The target is the YHS domain protein from Burkholderiales.

Target sequence: MNLLRRQLSLALVATLTPLAASAAAPANVDARGVAIHGHDPVAYFAEGKAVPGKAEFSATAGTATYWFANEANQRRFMADPARYEPQYGGYCAYGVAQGHTPDIDPTAFRIVDGRLYLNLSHAVQKRWQADIPGFIDRANRNWASLKSR

Starting binder sequence: DEDEEEELVEKLIKIMRELIEKYGIDEKELKKFAKKLRKILREMRAKGSSSKEIREALRQELILAVFDLGPKLGKKPTPSFYEEFWRKLRKIQ

A model of the two together, with the target as the first chain:
Amino acid sequence: MNLLRRQLSLALVATLTPLAASAAAPANVDARGVAIHGHDPVAYFAEGKAVPGKAEFSATAGTATYWFANEANQRRFMADPARYEPQYGGYCAYGVAQGHTPDIDPTAFRIVDGRLYLNLSHAVQKRWQADIPGFIDRANRNWASLKSR
Amino acid sequence: DEDEEEELVEKLIKIMRELIEKYGIDEKELKKFAKKLRKILREMRAKGSSSKEIREALRQELILAVFDLGPKLGKKPTPSFYEEFWRKLRKIQ
Repeated sequence: MNLLRRQLSLALVATLTPLAASAAAPANVDARGVAIHGHDPVAYFAEGKAVPGKAEFSATAGTATYWFANEANQRRFMADPARYEPQYGGYCAYGVAQGHTPDIDPTAFRIVDGRLYLNLSHAVQKRWQADIPGFIDRANRNWASLKSR
Repeated sequence: DEDEEEELVEKLIKIMRELIEKYGIDEKELKKFAKKLRKILREMRAKGSSSKEIREALRQELILAVFDLGPKLGKKPTPSFYEEFWRKLRKIQ
């Protein structure tokens, strides 16, 4: 077996590695793999509002890349990603409670018991806020199945 | 404007009807939804809400109504149900 054929075979096998992304993405990300429409997950806790991040300050957790407004927030996230990651892979908390995984509006957020919850819109969030404990309980039960899709 | 708002109500009702018919959902859900949309329209006009605010509220009511159908189907809806819903809604814009 000549060296050229061997190199081409190895390159072809390497380039044919299966797409690692499952049919059901475990995180809500755009085509670049960026979560929360590029908003800073730490800023929700630190500033109490939706703050756009910058691509130069980023970190990856699982299949999601997060952008941060500054290096300090980036470091805080990397020290404890589970603290700042949005619940339900960054999908709409109300949607997950109802059995599916819709997108979110980064400004429609709420922190409950130290965890970040996002919703599709402020109107959907208003419905969710009418029974936060009940919808969290339902979403927790649904999420195990939805995240494995 | 008021013509655009009425046209939107009819388009949103059409989407709900198509989903209800295709997926065998009880027709009472269509009547409930249509009544709710017209109530929202009347109340927001009475408050002097802008046409943009009204159209957004009407769209959000369809989204909520469709989300609420999931548990009422007796089992979780297939991905194609929600995919078809979003496809139909995007065509209105």

All structures and binding outcomes here are computational predictions, and none has been measured.

## Trial 1: L64K

Binder residue L64, on helix 3, rests against target residues Y94, V124 and R127. The variant's predicted binding falls far short of the starting design's, and no reliable complex emerges. Lysine probably suffers from bringing a positive charge into a largely nonpolar site beside R127.

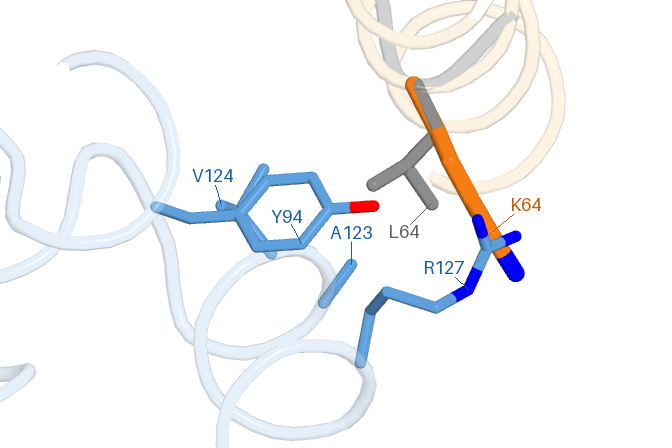
L64K, laid onto the earlier pose near target Y94, A123, V124 and R127, with the old side chain gray, the new one orange and target residues blue. The close-ups each come from a single predicted structure, whose polar contacts are dashed; a bond that most other predictions lack is treated as absent in the text.

## Trial 2: L64I

The same leucine, between target Y94, V124 and R127, becomes its isomer. The predicted verdict is an improved binder, and L64I becomes the current lead. Isoleucine keeps V124 and R127 but trades Y94 for A123. Its earlier branch point may fit this helical surface better while preserving nonpolar bulk.

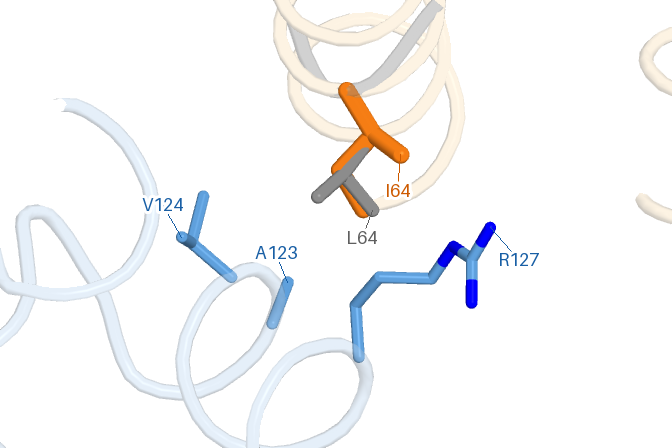
L64I with target A123, V124 and R127, the old binder laid onto the new pose.

## Trial 3: T78R

Binder T78, on helix 4, has no lasting contact with the target. Predicted affinity stays about level with the current lead, and the substitution is not kept. Arginine grazes target Q98 and G99, while binder W86 gains a hydrogen bond to target H100. These additions apparently count for little.

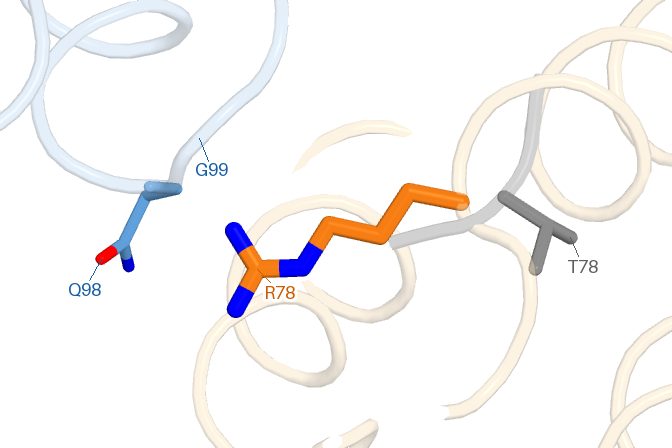
T78R with target Q98 and G99.

## Trial 4: F67H/G70P/K76M/Y82M

Binder F67 lies among target Y94, G95, Q98, H100, P102 and L120. Binder G70 brushes Q98, Y82 leans on H100, and K76 has no stable partner. Together the substitutions sharply lower predicted affinity, leaving no dependable binding mode. A more polar ring at 67 and a proline within helix 3 are both plausible causes, but their effects cannot be separated.

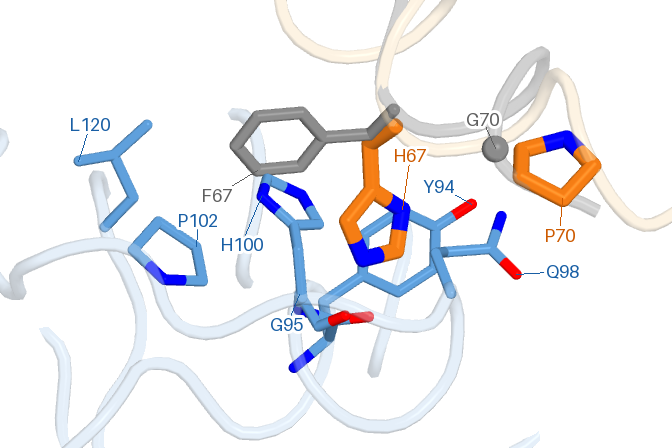
F67H and G70P, laid onto the earlier pose near target Y94, G95, Q98, H100, P102 and L120.

## Trial 5: R90E

This substitution reverses a charge on binder helix 4, where R90 makes no persistent target contact. The variant is predicted to underperform the current lead and is dropped. Glutamate finds no partner either, so the contacts do not explain the loss.

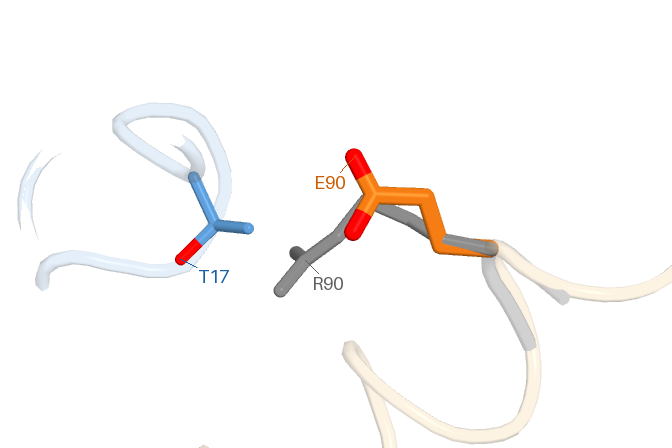
R90E with target T17, the old binder laid onto the new pose.

## Trial 6: I64V

Binder I64 touches target A123, V124 and R127, and valine shortens it by one carbon. The model gives a severely impaired binder with no well-defined placement. Since leucine is tolerated and isoleucine favored, branching alone seems insufficient: the site probably needs their greater nonpolar volume.

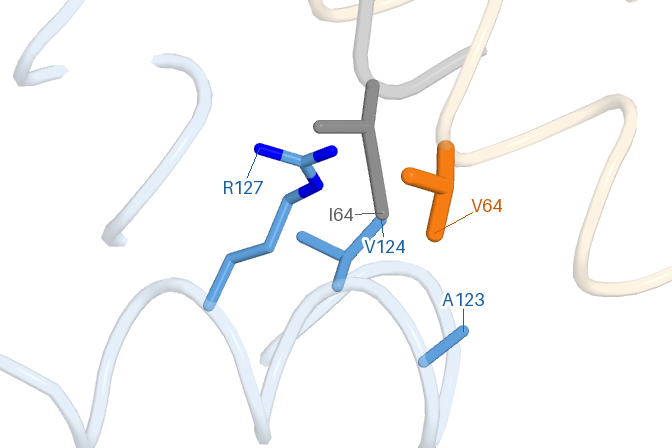
I64V with target A123, V124 and R127.

## Trial 7: Q60F/F67R/D68E/P71I

All these positions lie on binder helix 3. Q60 hydrogen-bonds to target S121 and touches A123, F67 occupies its broad site, and P71 meets target Q98. D68 hydrogen-bonds to target Y94 and Q98 and forms a salt bridge with R127.

The result is a large loss of predicted affinity, with no credible complex. Putting a charge in place of the central ring and lengthening a well-connected acid could each do harm, though neither is tested alone.

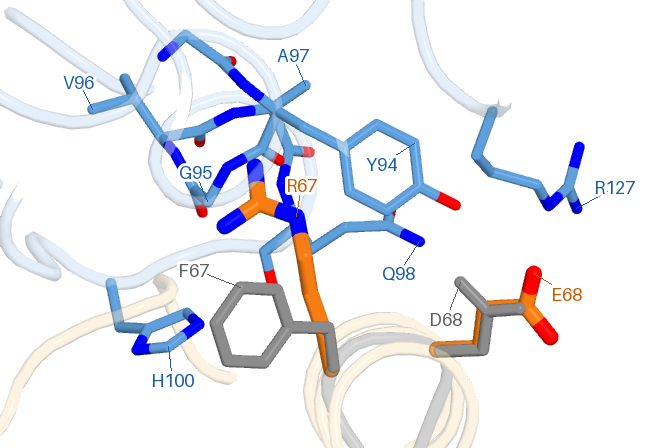
F67R and D68E, laid onto the earlier pose near target Y94, G95, Q98, H100 and R127.

## Trial 8: F67R/P71S/P77I/Y82F

Binder F67 spans the surface from target Y94 to L120, and P71 contacts Q98. On helix 4, P77 skims target G99 and R149, and Y82 lies against H100. The combination greatly reduces predicted affinity, and the binder has no clear position on the target. F67R recurs from the previous trial and may be a liability, but losing the prolines could also alter the backbone.

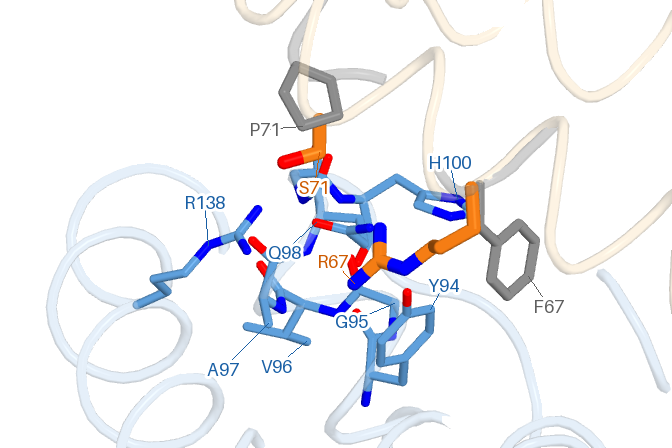
F67R and P71S, laid onto the earlier pose near target Y94, G95, Q98, G99 and H100.

## Trial 9: P79D

Binder P79, early in helix 4, has no regular target partner. The variant's predicted binding surpasses the current lead's, and P79D is carried forward alongside L64I.

Aspartate forms a salt bridge with target R149. Binder W86 also gains a hydrogen bond to target H100, while I64 loses touch with A123. The charge pair is the likelier source of the gain, because the same W86 bond appears in trial 3 without benefit.

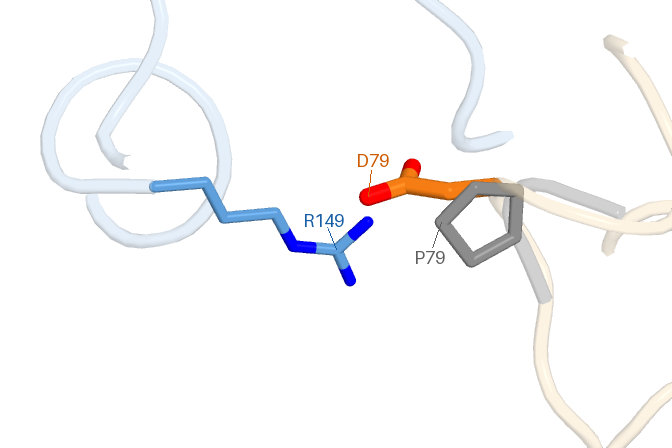
P79D with target R149.

## Trial 10: W86L

Binder W86, on helix 4, hydrogen-bonds to target H100 and lies against L120. The prediction is a much poorer binder, so tryptophan stays. Leucine holds no lasting target contact, presumably because it lacks both the reach and the NH donor of the indole ring. New contacts from binder F67 to target V124 and from binder Y82 to target P102 do not compensate.

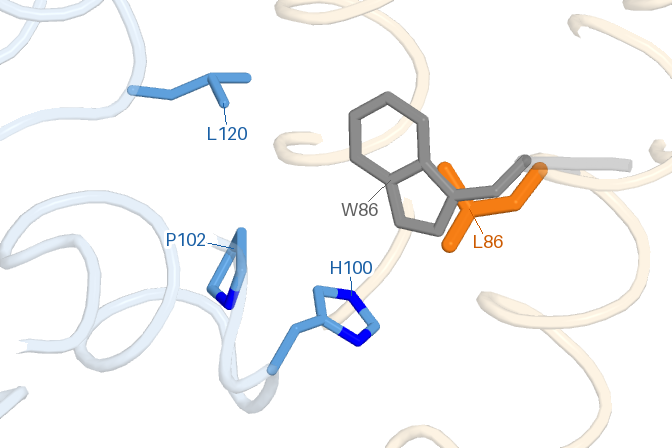
W86L with target H100, P102 and L120.

## Trial 11: K31E/R55E/T78R/S80A

Binder T78 lightly touches target G99, while K31 on helix 2, R55 on helix 3 and S80 on helix 4 make no sustained contact. The set brings a gain in predicted affinity, and all four substitutions join the current lead.

R78 now settles against G99, and binder I64 regains target A123. The other new side chains form no steady contacts, though they could act through overall charge or helix stability. T78R alone was neutral in an earlier lead, so the credit belongs to the group.

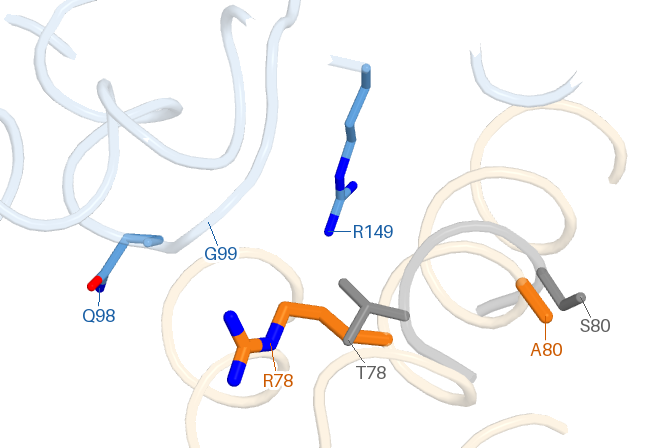
T78R and S80A with target Q98, G99 and R149.

## Trial 12: F67M

Binder F67 contacts target Y94, G95, Q98, H100, P102 and L120. Methionine lowers predicted affinity and is not kept. It retains Y94, Q98, P102 and L120 but loses G95 and H100. A flexible nonpolar chain apparently covers only part of the surface that a flat ring fills.

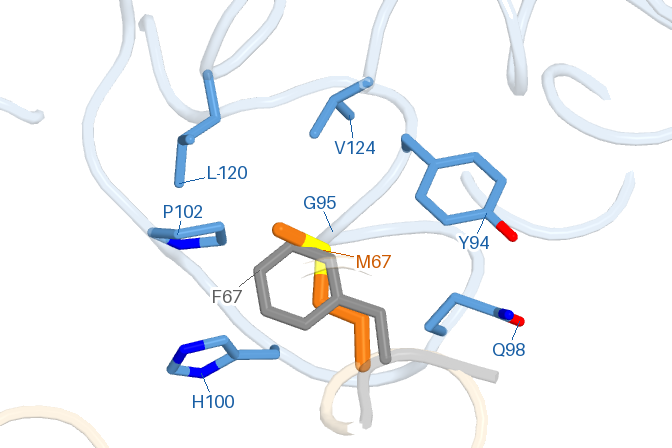
F67M with target Y94, G95, Q98, H100, P102, L120 and V124.

## Trial 13: P71I

Binder P71 sits against target Q98. The variant's predicted binding trails the current lead's by a wide margin, and no trustworthy arrangement is found. Proline's compact ring or its constraint on the backbone may matter here. This substitution could also be enough to account for the loss in trial 7.

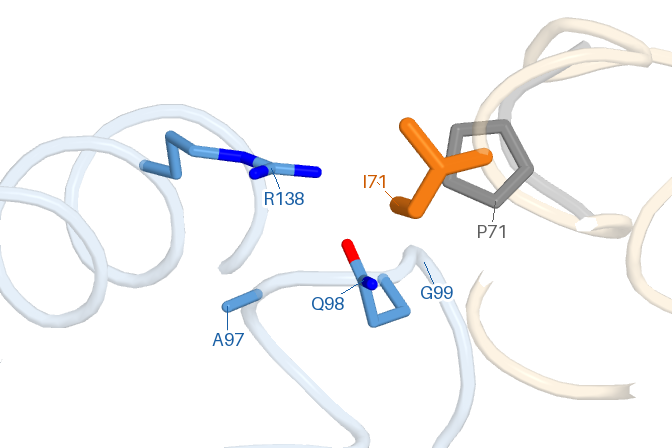
P71I, laid onto the earlier pose near target A97, Q98, G99 and R138.

## Trial 14: Q60F/K75T/R78Y/Q93Y

Binder Q60 hydrogen-bonds to target S121 and touches A123. Binder K75 grazes target S145, R78 rests on G99, and the terminal Q93 has no consistent partner. The modelled verdict is a strongly impaired binder without a convincing complex. Phenylalanine cannot reproduce the bond to S121, which may contribute, but no substitution is isolated.

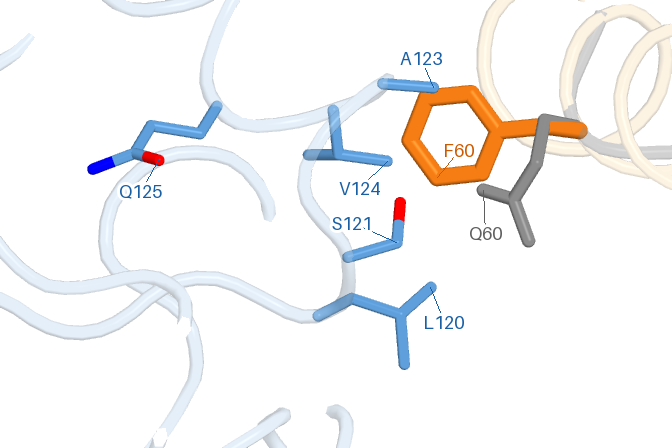
Q60F, laid onto the earlier pose near target L120, S121, A123, V124 and Q125.

## Trial 15: I63N/P71F/R78S/Y82F

Binder I63, on helix 3, contacts target L120, while P71 meets Q98 and R78 meets G99. Binder Y82 lies against target H100 and now hydrogen-bonds to the backbone of Q98. Predicted affinity drops steeply, and the bound arrangement becomes uncertain. A polar group beside L120, a bulky ring at 71 and the missing tyrosine hydroxyl could each play a part.

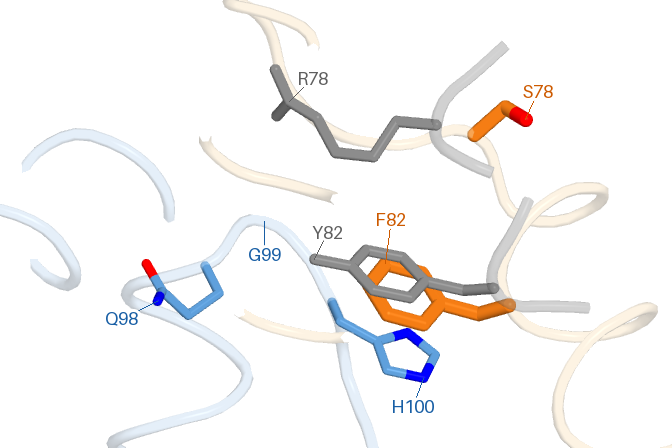
Y82F and R78S, laid onto the earlier pose near target Q98, G99 and H100.

## The final design

The best design comes from trial 11 and carries K31E/R55E/L64I/T78R/P79D/S80A. It is predicted to bind far better than the starting design, with a confidently modelled interface.

Final binder sequence: DEDEEEELVEKLIKIMRELIEKYGIDEKELEKFAKKLRKILREMRAKGSSSKEIEEALRQELIIAVFDLGPKLGKKPRDAFYEEFWRKLRKIQ

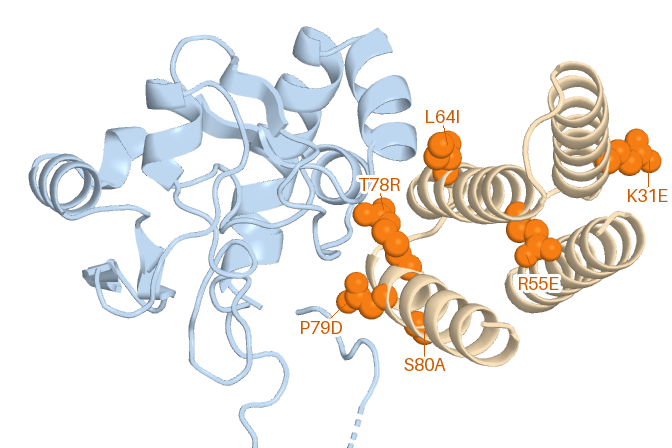
The whole final complex, with the target pale blue, the binder pale orange and side chains that differ from the start as orange spheres.

## What this target wants

The predictions favor a nonpolar core on binder helix 3: a flat aromatic ring at 67, isoleucine at 64 against target A123, V124 and R127, and proline at 71 beside target Q98. On helix 4, they favor tryptophan at 86, reaching target H100 and L120, and aspartate at 79, paired with target R149.

The best model also uses binder Q60 for target S121, I63 for L120, D68 for Y94, Q98 and R127, and Y82 for Q98 and H100. These positions change only in combinations, so their individual importance is less certain. Binder R78 adds contact with target G99 but shows no predicted benefit alone.

The predictions disfavor a charged or smaller side chain at 64, isoleucine at 71, and aliphatic replacements for the rings at 67 and 86. They also disfavor glutamate at 90, even though that position has no steady contact with the target.